The starting design is an 89-residue minibinder that lies along an exposed strand of its target, a nitrate reductase component from Symbiobacterium, and rests a helix on the adjoining sheet. All structures and effects on binding described here come from calculation, not experiment.

Target sequence: MVISGLVFQCDPARVEAVAARLAGVPGLSDITPGGRPGYLVGVLESPGTEASVRTLDHLRAIPGVYSVLPAYIQSVEEDRT

Starting binder sequence: SSEPSIKKVVIEPKSKDIYVVRFYMEDENGELVEVAHFEIDKKERISEGKIRLNSEVLKKLLPEEAEKVKRQIIDYTKKIYRYFLLQLQ

This is the structural model for those sequences.
């Protein structure tokens, strides 16, 4: 399980269309406008690192997306005690 | 109130740019015990880490209860990430 906090930088004229497209992406939630024009934030839950990378590559290919930064990345790990 | 659940979530500074998020549940005696924690490094362009689950606390639960608590931890983590992401904007 990998949880990624994402920052999207988008064409400001297309940001609403990008947000609508993002709503259909499995594991992606909490899509919210950022404080600057064209910015969105979101949270991606993936079963593992490879799935996370594949989804990021897909997100980066969405028309109107200039960049996707995974600012926060956490894996879930049990303590060994 | 009888089922194990997350009862408290604390976000505290560890240093200037590092925050620790701690998750607490009640044990069989009603005492708060830490069941998970993770760190957020605001200084790094990409803050990578691990959510550390406390296996000693979780192994005392039924498997179904442990999975429910883990899901709650994940769901809270998503909300905390959204909060910190919006601070970057």
């Amino acid at each position: 399980m990998v949880i990624s906090g994402l920052v999207f930088q988008c064409d400001p004229a297309r940001v609403e269309a990008v947000a609508a497209r993002l709503a259909g992406v499995p594991g992606l939630s909490d899509i919210t406008p950022g404080g600057r024009p064209g910015y969105l934030v979101g949270v991606l839950e993936s079963p593992g690192t490879e799935a996370s990378v594949r989804t990021l590559d897909h997100l980066r290919a969405i028309p109107g997306v200039y960049s996707v930064l995974p600012a926060y990345i956490q894996s879930v790990e049990e303590d060994r005690t | 109130s009888s089922e194990p659940s997350i009862k408290k979530v604390v976000i505290e500074p560890k240093s200037k740019d590092i925050y620790v998020v701690r998750f607490y549940m009640e044990d069989e005696n009603g005492e708060l015990v830490e069941v998970a924690h993770f760190e957020i490094d605001k200084k790094e362009r990409i803050s990578e880490g691990k959510i550390r689950l406390n296996s000693e606390v979780l192994k005392k639960l039924l498997p179904e209860e442990a999975e429910k608590v883990k899901r709650q931890i994940i769901d809270y983590t998503k909300k905390i990430y959204r909060y910190f992401l919006l601070q970057l904007q």

The binder's fourth strand, from Ser47 to Leu53, pairs through backbone hydrogen bonds with the target segment from Ala71 to Asp79. Just before it, the loop residues Arg45 and Ile46 lean on target Leu69. The binder's second helix covers a largely hydrophobic surface that includes target Ile3, Val41, Val43 and Tyr72, and forms salt bridges to target Glu45 and Glu78. Each step mutates the best design so far, the incumbent, and is judged against it.

The first step, R45L, replaces the loop arginine that rests on target Leu69. The mutation is predicted to be deleterious. Leucine still meets Leu69, but binder Ile46 loses target Ile73 and the helix contacts shift a little. Arginine may therefore offer something, perhaps reach or polarity, beyond a nonpolar contact.

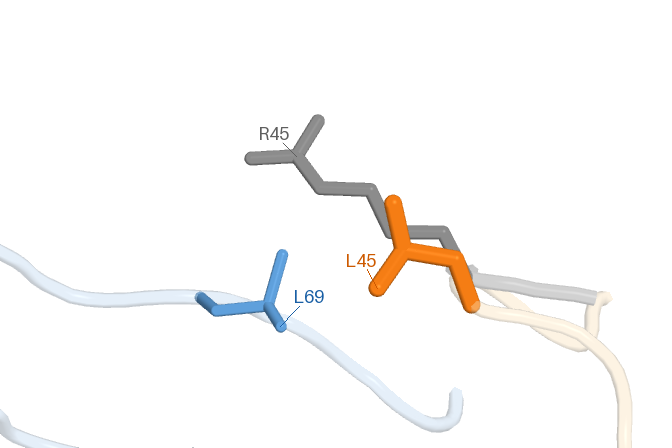
R45L beside target Leu69, with the old side chain in gray, the new one in orange and the target in blue. In every panel, a dashed line is a polar contact in that particular model; the text follows the consensus of the predictions, so the two can differ.

E56Q removes the charge from a glutamate in the binder's first helix that only grazes target Thr81. The predicted effect is neutral, and the starting design is retained. Glutamine sits more fully against Thr81, but a contact with the very end of the target chain seems to be worth little.

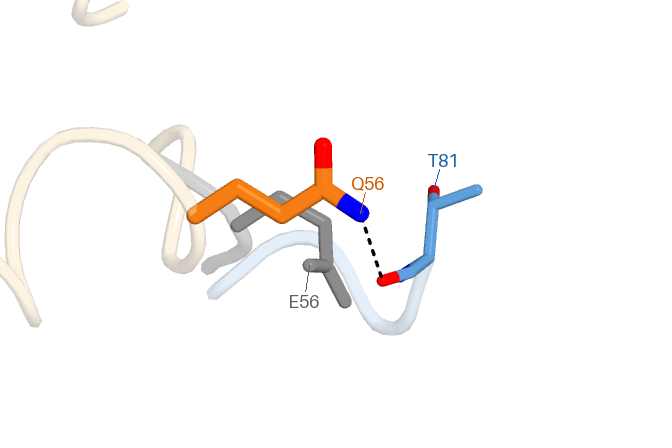
E56Q beside target Thr81.

R45E+K78F+K79A changes three basic residues of the binder. Arg45 touches target Leu69, Lys78 lies against target Val43 and forms a salt bridge with Glu45, and Lys79 has no lasting partner. The variant is a far poorer predicted binder and cannot be placed reliably on the target. Losing the salt bridge and so much positive charge near an acidic partner is a plausible cause, though the mutations cannot be weighed separately.

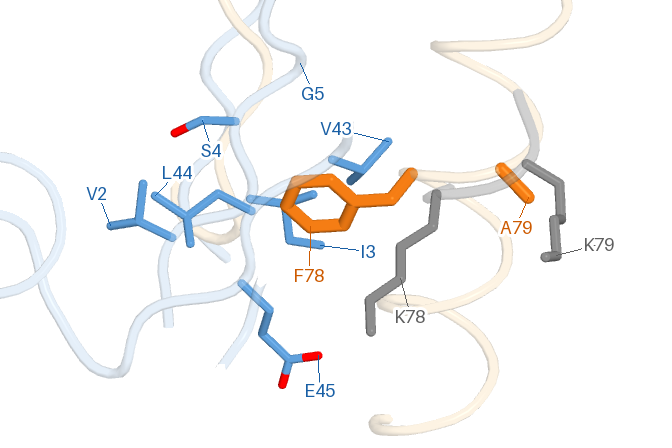
K78F and K79A, laid onto the earlier pose, with target residues including Ile3, Val43 and Glu45.

In L53Q+K70R+F84N, the strand residue Leu53 initially contacts target Val76, Glu77 and Glu78, while on the helix Lys70 pairs with target Glu78 and Phe84 meets target Tyr72. The calculation strongly disfavors the combination. Gln53 hydrogen-bonds to the Glu77 backbone but loses the leucine's packing and strand pairing, Arg70 finds no stable partner, and Asn84 still touches Tyr72. Fraying at the end of the paired strand may contribute, although no single mutation can be blamed.

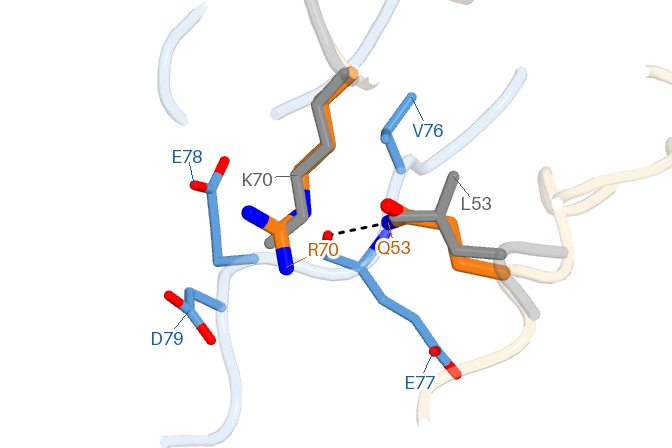
L53Q and K70R with target Val76, Glu77, Glu78 and Asp79.

L85M lengthens a helix side chain seated among target Gly5, Val41 and Tyr72. This step is predicted to be neutral and is not carried forward. Methionine reaches additionally to target Leu6 and Val7, while binder Thr77 loses target Ile3 and binder Tyr81 loses target Ser4. The gains and losses may simply cancel.

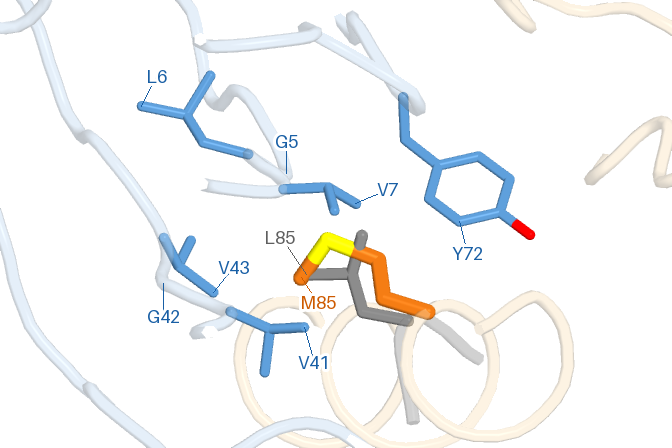
L85M among target Gly5, Leu6, Val7, Val41 and Tyr72.

E56D shortens the binder glutamate that skims target Thr81. Predicted binding is essentially unchanged, so the incumbent stands. Aspartate makes the same marginal contact, which, together with the glutamine result, suggests that this position contributes little.

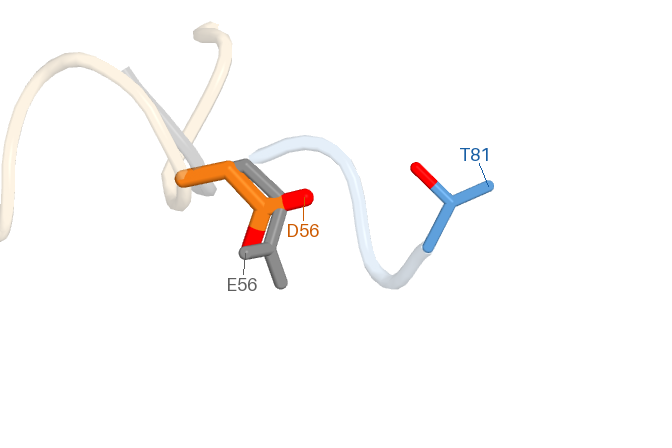
E56D beside target Thr81.

I46F puts an aromatic ring in place of the loop isoleucine that contacts target Leu69, Pro70 and Ile73. The result is a poorer predicted binder. Phenylalanine retains only Ile73, and binder Glu48 loses its own contact with that residue. The ring probably matches this surface less well than the compact, branched isoleucine.

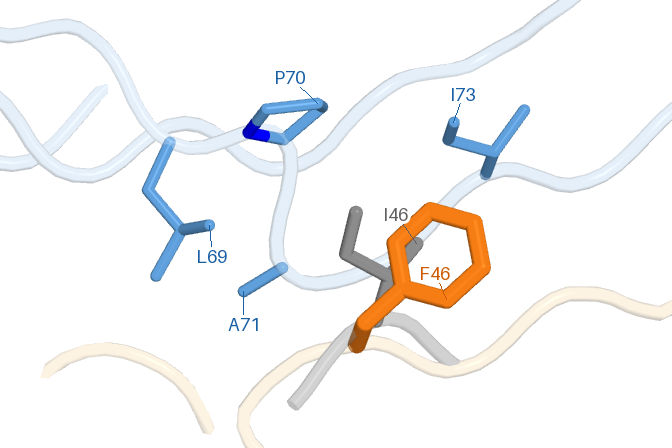
I46F with target Leu69, Pro70, Ala71 and Ile73.

E48D trims a methylene from the strand glutamate that lies against target Ile73. It is predicted to be beneficial, and the variant becomes the incumbent. Asp48 itself has no persistent target contact, but the binder settles differently. Its Asp41 gains a backbone hydrogen bond with target Tyr72, and its Tyr81 extends onto target Gly5 and Val43. Meanwhile the loop leaves target Leu69, with Arg45 moving to target Ala71 and Ile46 also releasing target Ile73. The benefit appears to be indirect, arising from this adjusted pose.

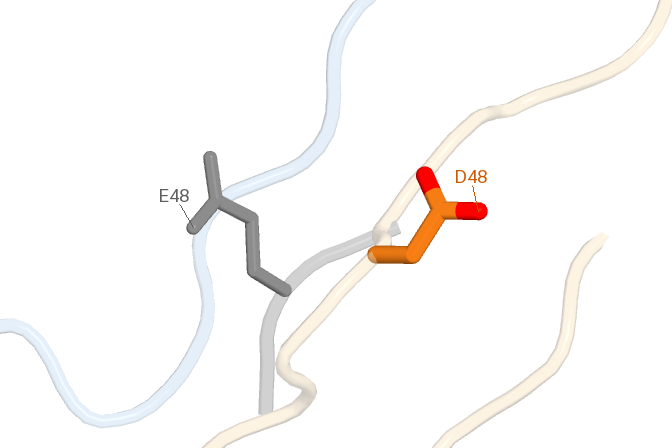
E48D, with the old binder laid onto the new pose and no target residue near enough to be drawn.

R45L is now applied on the Asp48 background, where the arginine rests on target Ala71. Here it is strongly disfavored by the calculation. Leucine only brushes the target from Leu69 to Tyr72, although binder Gly49 regains a backbone bond to target Ile73. In both backgrounds, a shorter, purely nonpolar side chain seems a poor substitute for arginine.

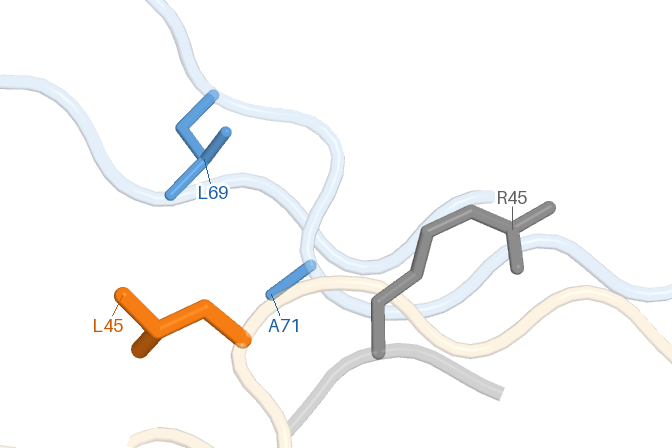
R45L near target Leu69 and Ala71, with the old binder laid onto the new pose.

R82K keeps the charge of a helix arginine that contacts target Asp30 and Thr32 and hydrogen-bonds to the latter. The mutation is predicted to be severely deleterious. Lysine preserves the hydrogen bond but not the packing, and binder Leu86 also loses touch with Thr32. The broad, flat guanidinium group probably covers this target loop in a way that an amine cannot.

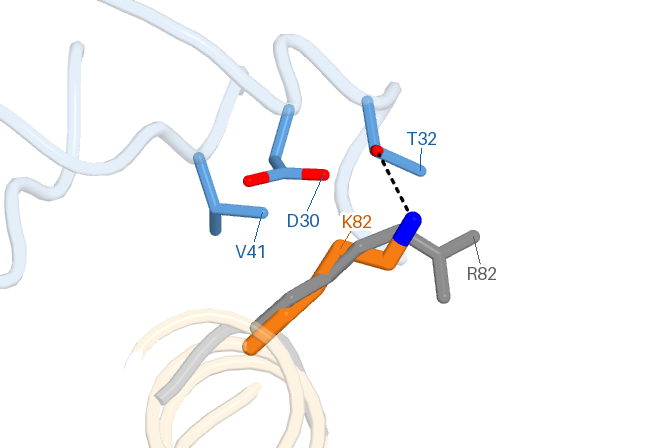
R82K with target Asp30, Thr32 and Val41.

R45Y exchanges the binder arginine lying on target Ala71 for tyrosine. The calculation disfavors it. Tyr45 nevertheless contacts target Leu69 and Ala71 and forms backbone bonds with Ala71 and Tyr72, and binder Ile46 also bonds to the Ala71 backbone. These added contacts do not explain the result, but every replacement of Arg45 so far removes its positive charge, which may matter.

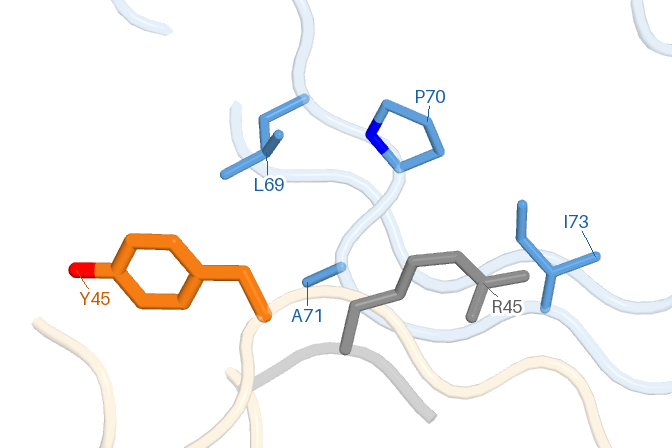
R45Y with target Leu69, Pro70, Ala71 and Ile73.

I46M offers a flexible, unbranched side chain where the incumbent's isoleucine makes only glancing contact with target Ala71 and Gln74. This variant is a poorer predicted binder. Met46 forms a backbone hydrogen bond with Ala71 but finds no steady packing. As with phenylalanine, the loss of isoleucine's shape may suit the loop poorly.

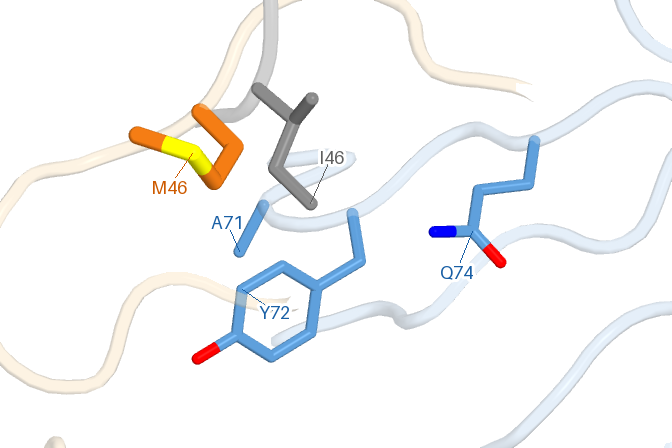
I46M with target Ala71, Tyr72 and Gln74.

R52N alters a strand arginine that now lies just within reach of target Glu77 and Asp79. It is predicted to be deleterious. Asn52 has no lasting target contact, even though binder Ile46 regains target Leu69 and binder Ser47 regains target Ala71 and Tyr72. A long cationic side chain may be useful near this acidic stretch even without a fixed salt bridge.

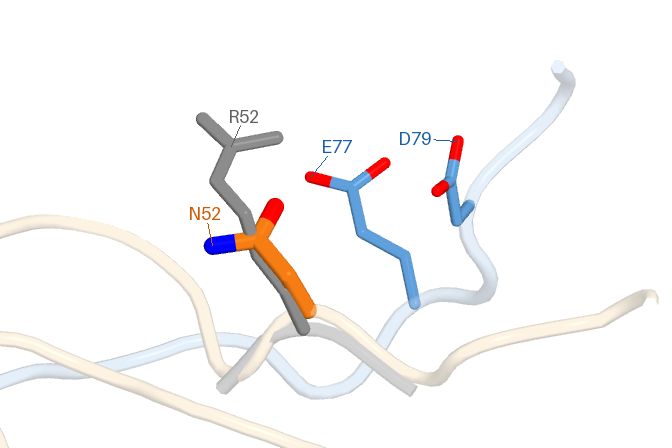
R52N with target Glu77 and Asp79.

G49L adds a side chain in the middle of the binder's pairing strand, where glycine bonds to the backbone of target Ser75. The variant is a much poorer predicted binder. That bond survives, so the contacts give no explanation. Leucine may crowd its surroundings or resist a backbone conformation that glycine adopts easily.

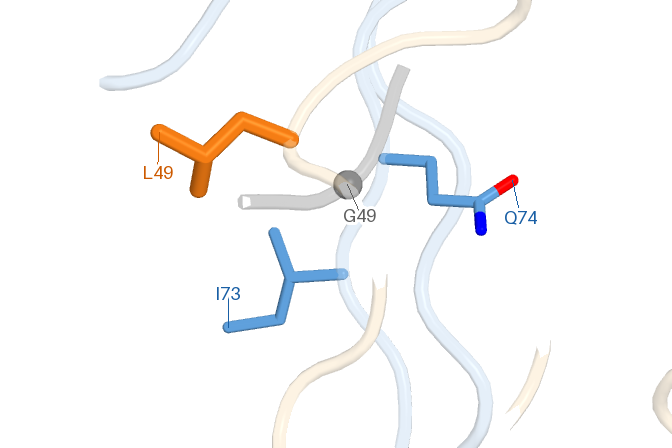
G49L with target Ile73 and Gln74.

I46T makes the loop residue that grazes target Ala71 and Gln74 smaller and more polar, while keeping its β-branch. The change is disfavored by the calculation. Threonine sits only loosely by target Ala71, Tyr72 and Ile73. Taken with phenylalanine and methionine, this suggests that the position benefits from branching and hydrophobic bulk together.

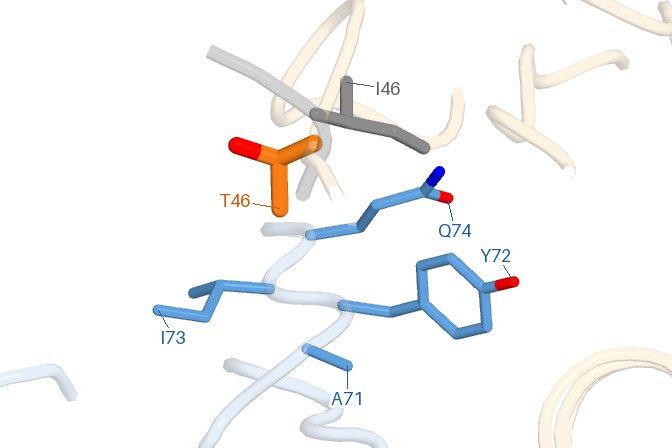
I46T with target Ala71, Tyr72, Ile73 and Gln74.

Y81L replaces a helix tyrosine that spans target Ile3, Ser4, Gly5, Val43, Tyr72 and Gln74 and hydrogen-bonds to Gln74. The calculation favors the mutation, which joins E48D in the incumbent. Leucine touches only Ile3, Tyr72 and Gln74. Elsewhere, binder Ile46 returns to target Leu69 and Ile73, and binder Ser47 again pairs with target Ala71, while binder Asp41 loses its bond to Tyr72 and binder Lys50 loses its packing and salt bridge with target Glu77. A smaller side chain may let the loop and the start of the strand seat more closely, outweighing those losses.

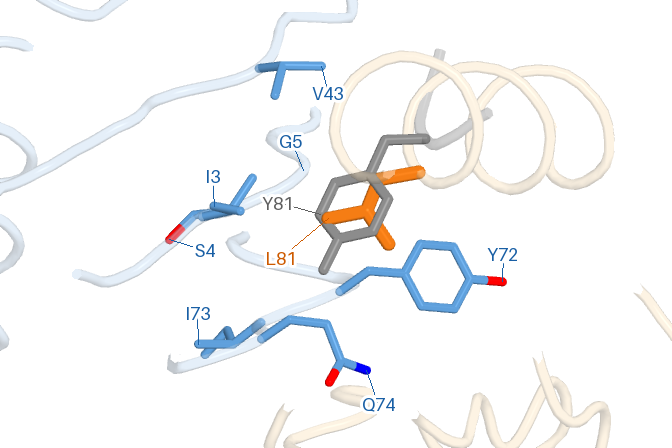
Y81L among target Ile3, Ser4, Gly5, Val43, Tyr72 and Gln74.

S2L+K50V+L88E involves three separate regions of the binder. Ser2 has no regular target contact, Lys50 makes a backbone hydrogen bond with target Gln74, and Leu88 rests on target Tyr72. The combination is a better predicted binder and becomes the incumbent. Leu2 remains unengaged, Val50 keeps the backbone bond and contacts target Glu77, and Glu88 both touches and hydrogen-bonds to Tyr72. Binder Arg45 also returns to target Leu69. Valine's preference for strands and the new polar contact could each help, but their contributions are not separated.

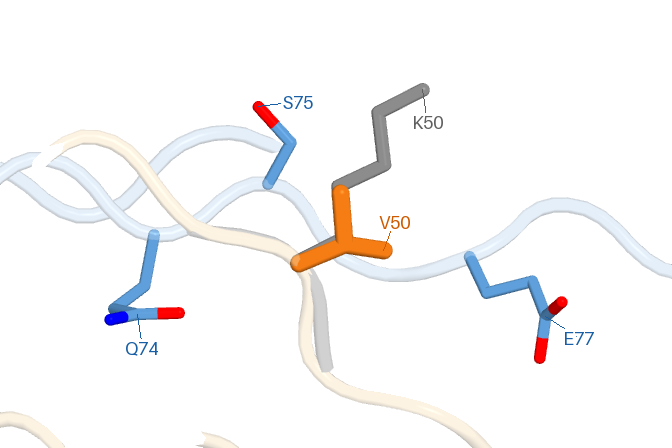
K50V with target Gln74, Ser75 and Glu77.

The best design overall thus carries S2L+E48D+K50V+Y81L+L88E. It is a far better predicted binder than the starting design, and its interface is modelled with confidence.

Final binder sequence: SLEPSIKKVVIEPKSKDIYVVRFYMEDENGELVEVAHFEIDKKERISDGVIRLNSEVLKKLLPEEAEKVKRQIIDYTKKILRYFLLQEQ

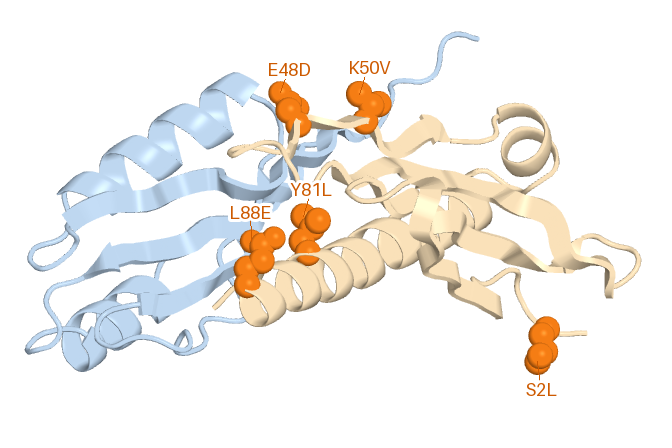
The final complex, with the target in pale blue, the binder in pale orange and the side chains that differ from the start as orange spheres.

For this target, the predictions favor a binder that extends the sheet and covers its face with a helix. Binder Ser47, Gly49 and Ile51 supply the backbone pairing with target Ala71, Ile73, Ser75 and Glu77, with glycine much preferred to leucine at 49 and aspartate preferred to glutamate at 48. Hydrophobic Ile51 and Leu53 cover target Val76. On the helix, Ile74, Leu81, Phe84, Leu85 and Leu86 form a nonpolar face for target Ile3, Val41 and Tyr72, where leucine is favored over tyrosine at 81 and methionine is tolerated at 85. Binder Val50 and Glu88 are supported only as part of a group, and position 56 is indifferent to the changes tried.

Around this core, the predictions favor keeping isoleucine at binder position 46 and arginine at 45, 52 and 82, the last of which even lysine fails to replace. They argue against the combined mutations that remove the binder's Lys78 salt bridge along with other positive charges, or that make both Leu53 and Phe84 polar. They also caution against choosing a side chain merely because it touches more of the target, since the seating of the loop, strand and helix together appears to matter more.